A binder for the translation elongation factor EFTu/EF1A C-terminal domain-containing protein of Variovorax beijingensis faces a mixed chemical problem. The site is built largely from β-strands, where valines and isoleucines lie among lysines and acidic residues. A partner has to cover the nonpolar patches while giving nearby charges and backbone groups either a polar partner or access to water.

The target sequence: MPIAIIDFFDSNNGGRITPPYSGFRPKINVGGIHTSCFVESKEGEEVFNFGLKHKVSLRLIFPEIHTKTFVVGEDVELFEGSKLVGKGVIVDV

The starting nanobody: QVQLVESGGGLVQPGGSLRLSCAASGSFSSNGIEGWYRQAPGKQRELVAHIFGDGSTLYADSVKGRFTISRDNAKNTVYLQMNSLKPEDTAVYYCNEYQWPSGWSAGSRSRVKVSWGQGTQVTVSS

Backbone model:
Amino acid sequence: MPIAIIDFFDSNNGGRITPPYSGFRPKINVGGIHTSCFVESKEGEEVFNFGLKHKVSLRLIFPEIHTKTFVVGEDVELFEGSKLVGKGVIVDV
Amino acid sequence: QVQLVESGGGLVQPGGSLRLSCAASGSFSSNGIEGWYRQAPGKQRELVAHIFGDGSTLYADSVKGRFTISRDNAKNTVYLQMNSLKPEDTAVYYCNEYQWPSGWSAGSRSRVKVSWGQGTQVTVSS
């Protein structure tokens, strides 16, 4: 299961008004592949507070489609609708 | 782009200790993350430890309590103290840095940059 380090953006930075909860289900872009995933804290955080880097697991709904794009160092973008709510990097697969 | 050079690997008996060093060509980013990875023959490279800009640390479960990552920013060096070494710790150890660009925001096209060292061999064997 891929692990990433993600920053979440507040509304002043083009993102959310409130921090997302652990377990939320954004759309993810890794290597140009767009899909839905569950984003869960690896550190037991209930919410992803802004201004911190978060270690998260990326649980893909369709994992078979995306195994080749998930490599250490690859960029991760998280979306809710057209809004980019988080960015980061894959650090473990 | 920072250059990273590992040293301190070698042959050690089970139960022994080694200290790995990772020297950087320039200052580590205060907003960056440095880490150690390892790769045994025929296996995938795996994460060992991270150290964050604020000095907090994270470890793989297999090394918790035995390994300690640290950073000396004045010397531009990251260390991995490895105690109670086991044969399964045998691998090439790589250091890296994830470097966040300035102006990191939702609207920016900036990317996290990754730098890797060349690796140092650790062999744990009687």

Numbering runs sequentially along each chain, without an antibody scheme. All structures here are modeled, so every effect on binding is a prediction and not a measurement.

At the outset, the nanobody's CDR3 loop lies along target residues Lys87 to Val91, with CDR1 and CDR2 near Ile5, Lys53 and Lys55 and the framework against Val72 and Asp92. Each mutant is compared with the reference, the best design so far. Mutations always belong to the nanobody.

Changing serine 105 to leucine and valine 112 to threonine, both in CDR3, is predicted to impair binding severely. In the reference, the backbone of Ser105 hydrogen-bonds to target Lys87, and Val112 rests on target Val89. Threonine brings a hydroxyl to that nonpolar contact, a possible cost, but the model cannot place the mutant reliably.

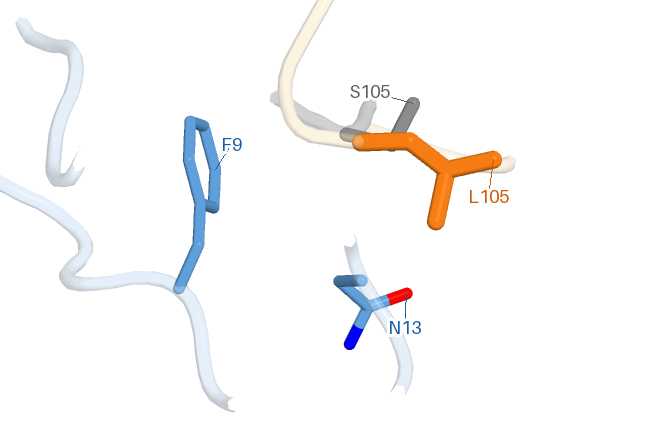
Serine 105 to leucine near target Phe9 and Asn13, with the old side chain in gray, the new one in orange and target residues in blue. Throughout, dashed lines are the polar contacts of just the one model drawn; some don't hold up in repeat predictions, and the text doesn't count them.

With serine 105 to aspartate and arginine 111 to phenylalanine, the nanobody is far less likely to bind, by the model. Arg111 of CDR3 forms a salt bridge with target Asp75, which phenylalanine cannot reproduce. No dependable pose emerges to show which mutation matters.

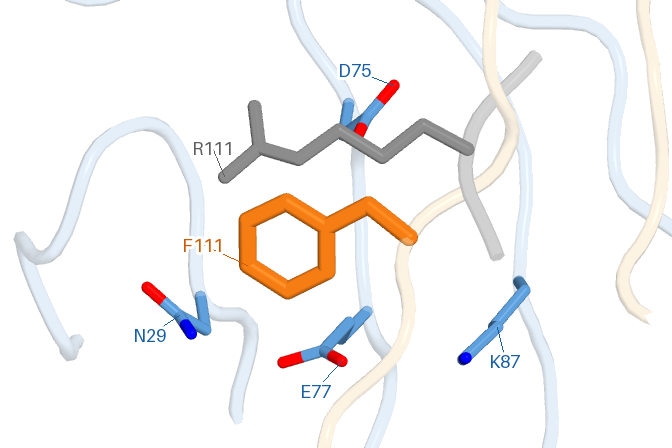
Arginine 111 to phenylalanine, with target Asn29, Asp75, Glu77 and Lys87.

A mutant combining phenylalanine 52 to tyrosine, serine 105 to aspartate, arginine 111 to glycine and valine 114 to tyrosine is a much poorer predicted binder. Originally, Phe52 of CDR2 lies against target Ile5, while Val114 only grazes target Gly73. The new arrangement is uncertain, though glycine necessarily gives up the salt bridge and may loosen the loop.

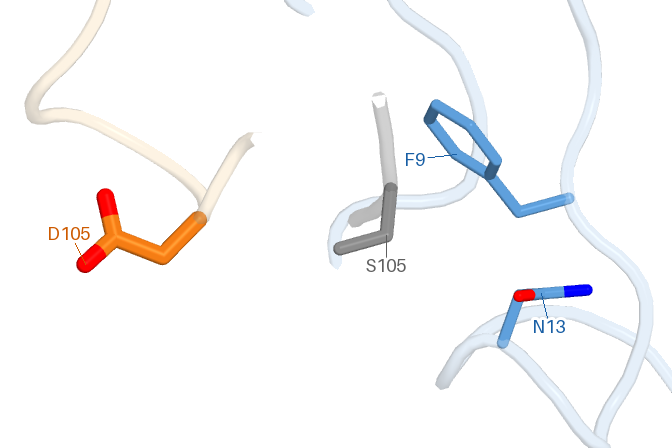
Serine 105 to aspartate, overlaid on the reference pose near target Phe9 and Asn13.

The set of isoleucine 33 to valine, leucine 58 to tyrosine, alanine 106 to proline and serine 110 to glycine is computed to be unfavorable. In the reference, Ile33 meets target Ile5, Leu58 meets Glu43 and Lys55, and Ala106 sits against Phe9 and Leu84; Ser110 hardly reaches Lys87. Proline restricts the backbone and might distort CDR3, but the pose is too uncertain to tell.

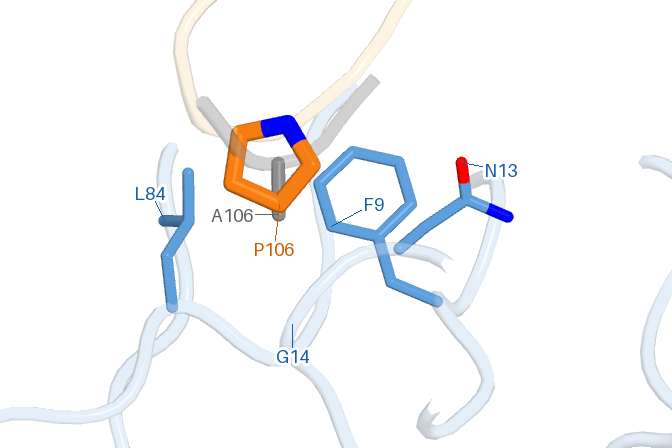
Alanine 106 to proline, with target Phe9, Asn13, Gly14 and Leu84.

Tyrosine 98 to serine, serine 105 to arginine, serine 108 to lysine and arginine 111 to lysine are together predicted to be very damaging. Serine removes the ring that covers target Val89 and Val91. Ser108 hydrogen-bonds to target Lys87 through both backbone and side chain, and new positive charges at 105 and 108 could repel that lysine. Both explanations are inferences, as no reliable complex is obtained.

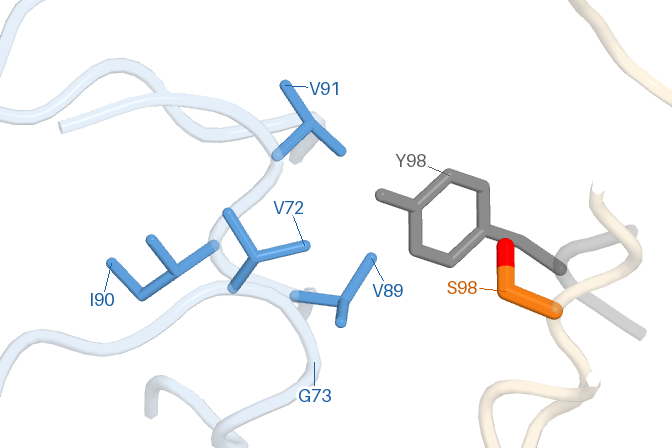
Tyrosine 98 to serine, superimposed on the reference pose beside target Val72, Val89 and Val91.

Pairing asparagine 31 to glutamine with serine 108 to tyrosine is computed to be strongly unfavorable. Asn31 of CDR1 hydrogen-bonds to target Lys53, and Ser108 to Lys87. Both replacements keep a polar group but move it farther out, which may spoil the geometry; the model settles on no clear placement.

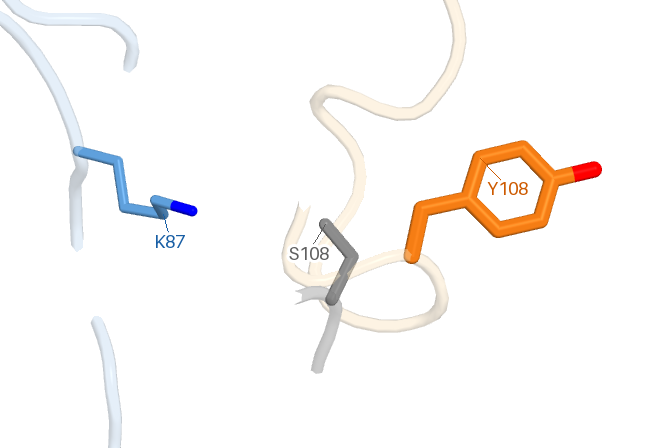
Serine 108 to tyrosine beside target Lys87.

Leucine 58 to arginine, serine 105 to isoleucine, serine 108 to aspartate and valine 112 to arginine yield a far poorer predicted binder. Arginines now occupy positions that lay against target Lys55 and Val89, plausibly bringing repulsion to one and an ill-suited charge to the other. Without a trustworthy pose, the effects cannot be separated.

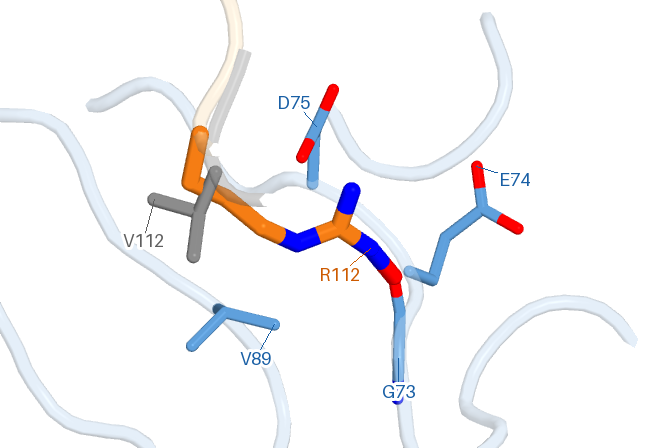
Valine 112 to arginine, with target Gly73, Glu74, Asp75 and Val89.

Mutating arginine 111 to proline and valine 112 to serine is predicted to impair binding greatly, and leaves the pose undetermined. These neighbors supply a charge for target Asp75 and a nonpolar surface for Val89, and the replacements are poorly equipped for either role.

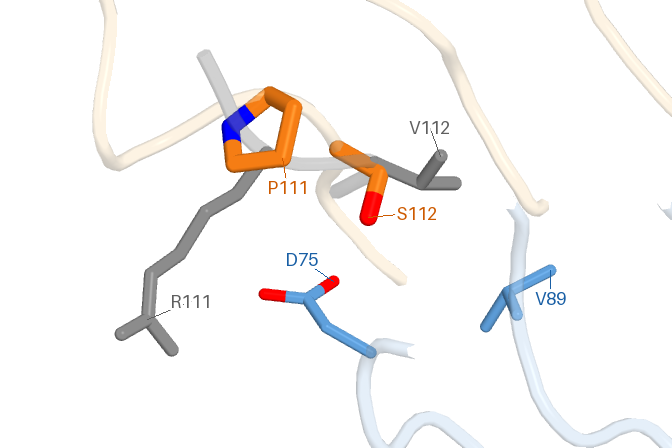
Arginine 111 to proline and valine 112 to serine, laid onto the reference pose by target Asp75 and Val89.

Tyrosine 98 to phenylalanine with tryptophan 104 to tyrosine is predicted to improve binding, and this mutant becomes the reference. Phe98 keeps target Val89 and Val91 and adds Val72, a nonpolar cluster that seems suited to a ring without a hydroxyl. Tyr104 gives up tryptophan's hydrogen bond to target Asp7 and its packing on Phe9 and Gly88, but still touches Asp7 and Lys87 and now hydrogen-bonds to the Gly88 backbone. Elsewhere, Arg111 gains a salt bridge to target Glu74, while Ser108 loses its side-chain bond to Lys87. Either mutation could account for the gain.

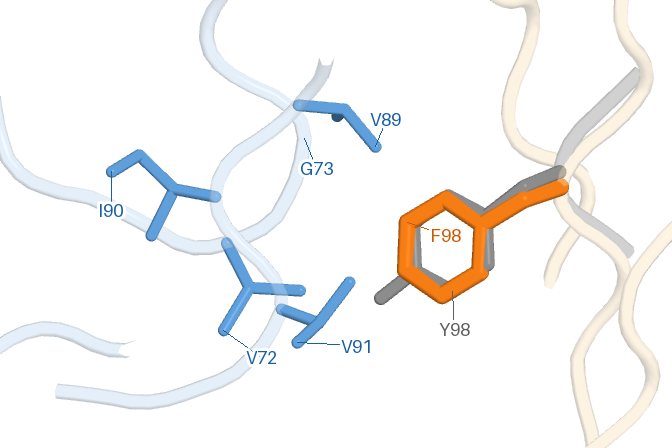
Tyrosine 98 to phenylalanine among target Val72, Gly73, Val89, Ile90 and Val91.

Isoleucine 33 to valine plus serine 108 to glutamate is computed to be favorable, and both are carried forward. The smaller Val33 still reaches target Ile5. Glu108 retains the backbone bond to target Lys87 without forming a salt bridge, and Ser105 now touches target Asn13. These modest differences do not clearly explain the improvement.

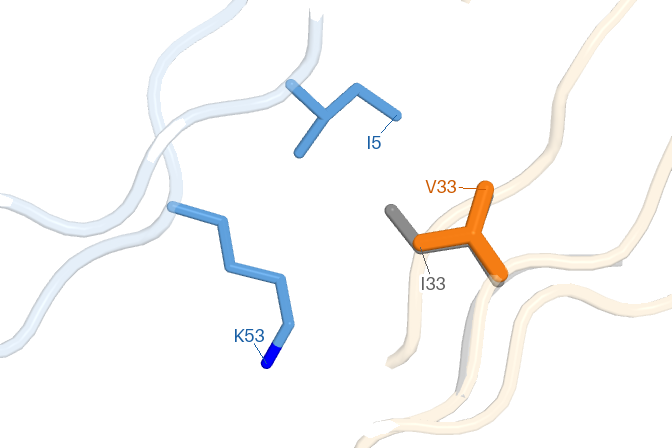
Isoleucine 33 to valine, with target Ile5 and Lys53.

Phenylalanine 52 to tyrosine, leucine 58 to tyrosine, glutamine 99 to arginine and glutamate 108 to serine give a better predicted binder, which becomes the reference. Tyr52 preserves the packing that phenylalanine has on target Ile5 and Lys55 and adds a hydrogen bond to Lys55, as does the unchanged His50. Tyr58 extends its contact from Lys55 to target Lys42. Tyrosine plausibly suits lysines because its ring can lie along their carbon chains while its hydroxyl accepts a hydrogen bond. Position 99 makes no lasting contact, and Ser108 keeps the backbone bond. The net gain comes despite Tyr104 leaving Asp7 and Ser105 leaving Asn13.

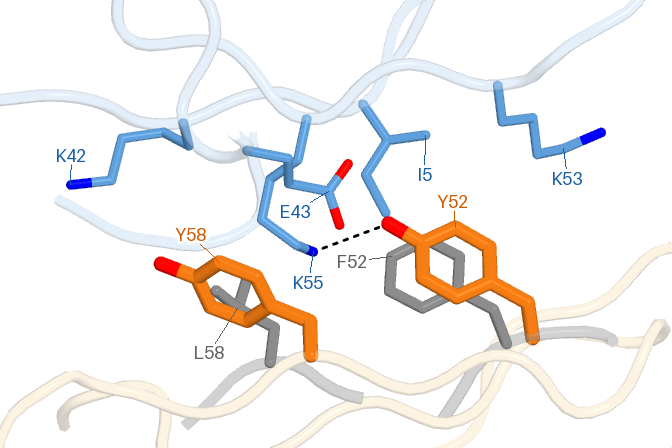
Phenylalanine 52 to tyrosine and leucine 58 to tyrosine, with target Ile5, Lys42, Glu43, Lys53 and Lys55.

After glutamate 34 to glutamine and arginine 111 to lysine, the nanobody is much less likely to bind, by the model. Glu34 of CDR1 has no steady target contact, whereas Arg111 bridges target Glu74 and Asp75. Lysine keeps the charge but lacks arginine's broad guanidinium group. The complex is too poorly defined to assign the loss.

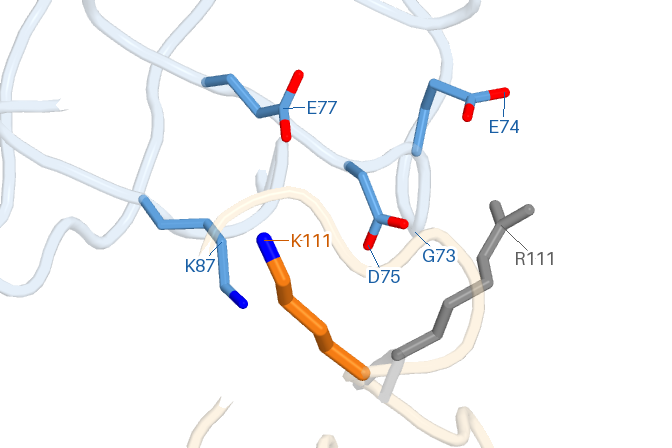
Arginine 111 to lysine, overlaid on the reference pose near target Glu74 and Asp75.

Serine 110 to glycine with arginine 111 to lysine is predicted to be tolerated, about level with the reference, which stays. Lys111 touches target Asp75 but makes neither salt bridge. Gly110 gains a backbone hydrogen bond to target Lys87, and Tyr52 and Ala106 pick up target Lys53 and Leu84, respectively. These additions may offset the loss, so the salt bridges appear dispensable in this setting.

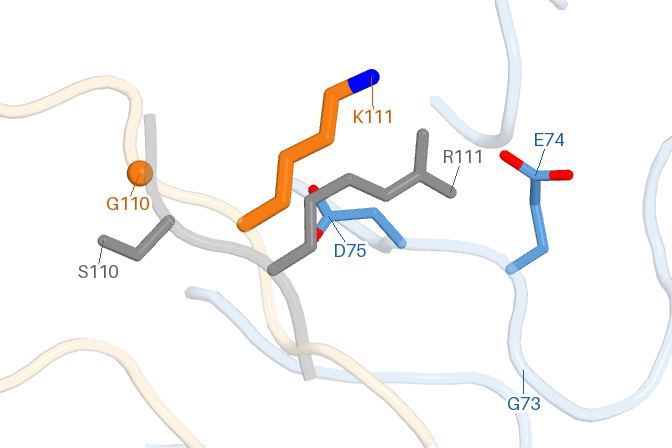
Arginine 111 to lysine and serine 110 to glycine, with target Gly73, Glu74 and Asp75.

Glutamate 34 to arginine, tyrosine 58 to leucine, tyrosine 104 to tryptophan and lysine 113 to arginine are jointly predicted to be highly damaging. Trp104 regains its hydrogen bond to target Asp7 but forfeits tyrosine's bond to the Gly88 backbone. Leu58 still touches target Lys42 and Lys55, yet His50 and Tyr52 lose their hydrogen bonds to Lys55, with Ser56 forming one instead. Positions 34 and 113 make no steady target contact before or after, though the charge reversal at 34 could act within the nanobody.

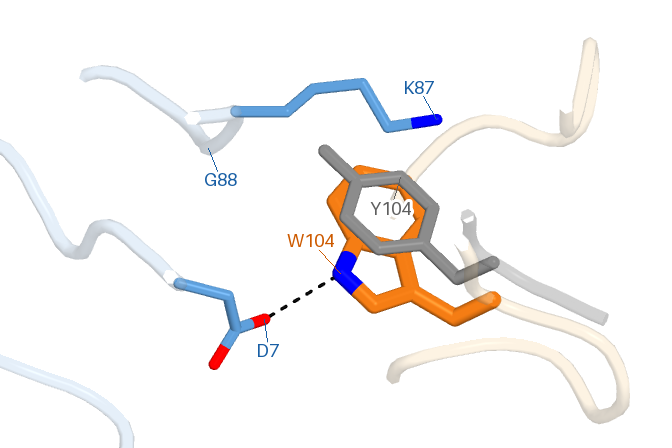
Tyrosine 104 to tryptophan, with target Asp7, Lys87 and Gly88.

The mutant carrying phenylalanine 98 to leucine and serine 108 to threonine is a far poorer predicted binder. Where phenylalanine covers target Val72, Val89 and Val91, leucine only brushes Ile5, Val89 and Val91, suggesting that nonpolar character without the ring is insufficient. Thr108 also loses the backbone bond to target Lys87. Renewed contact between Tyr104 and target Asp7 does not compensate.

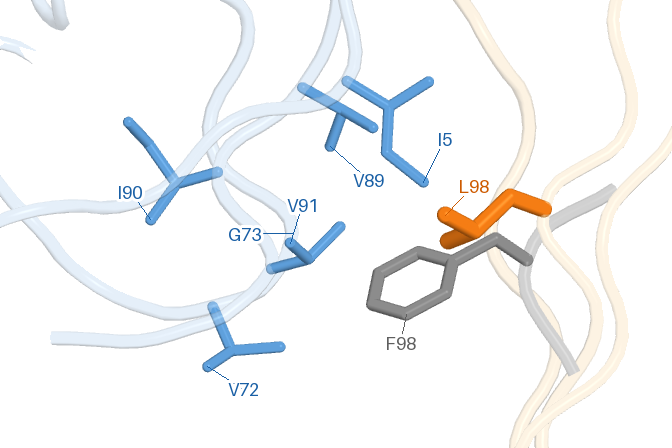
Phenylalanine 98 to leucine, with target Ile5, Val72, Val89 and Val91.

Glycine 53 to serine with arginine 111 to lysine is computed to be very unfavorable, with no reliable pose. The nanobody's Gly53 has no steady target contact, but CDR2 may need its conformational freedom. Lysine at 111 again puts the salt bridges at risk, although its earlier tolerance alongside Gly110 cautions against blaming it alone.

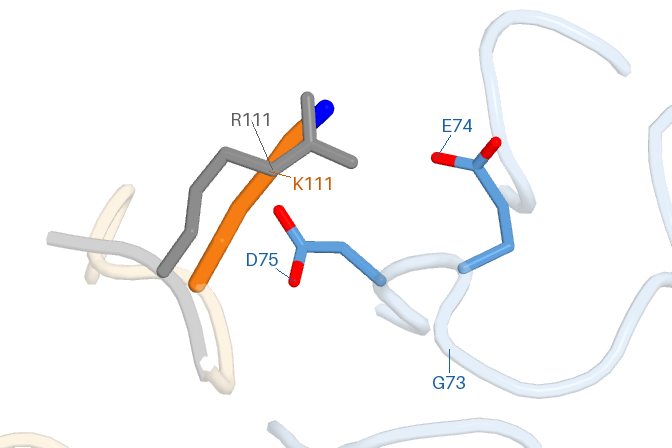
Arginine 111 to lysine, placed on the reference pose beside target Gly73, Glu74 and Asp75.

The best design overall is therefore the standing reference, with Val33, Tyr52, Tyr58, Phe98, Arg99 and Tyr104 as its differences from the start. It is a far better predicted binder than the starting nanobody, and its interface is modeled with confidence.

Its sequence: QVQLVESGGGLVQPGGSLRLSCAASGSFSSNGVEGWYRQAPGKQRELVAHIYGDGSTYYADSVKGRFTISRDNAKNTVYLQMNSLKPEDTAVYYCNEFRWPSGYSAGSRSRVKVSWGQGTQVTVSS

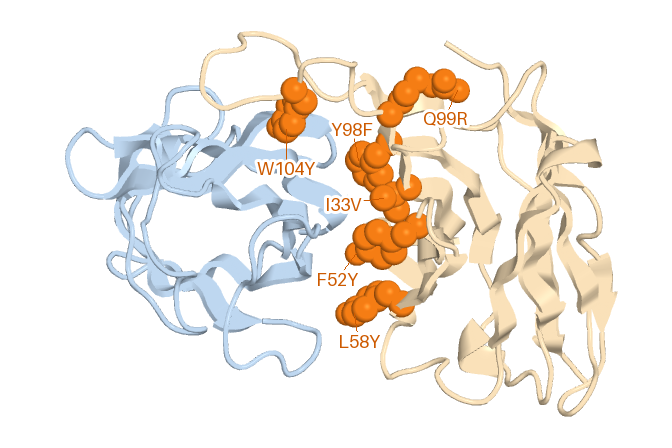
The final complex, with the target in pale blue, the nanobody in pale orange and side chains that differ from the start as orange spheres.

For this target, the predictions favor nonpolar cover with polar partners around it. Nanobody Phe98, Trp100, Val112 and Val33, helped by framework Tyr37 and Trp116, cover target Ile5, Val72, Val89 and Val91. Tyrosines at 52 and 58, along with His50, suit the region of target Lys55, and Asn31 serves Lys53. CDR3 holds target Lys87 and Gly88 through Tyr104 and the backbones of residues 105 and 108, while Arg111 pairs with target Glu74 and Asp75.

Because mutations always come in groups, the cautions are provisional. The predictions argue against losing the ring at 98, putting polar residues at 112, or replacing Ser105, Glu34 or Gly53. Serine or glutamate is preferred at 108, and arginine is the safer choice at 111, where lysine is tolerated only in the company of glycine at 110.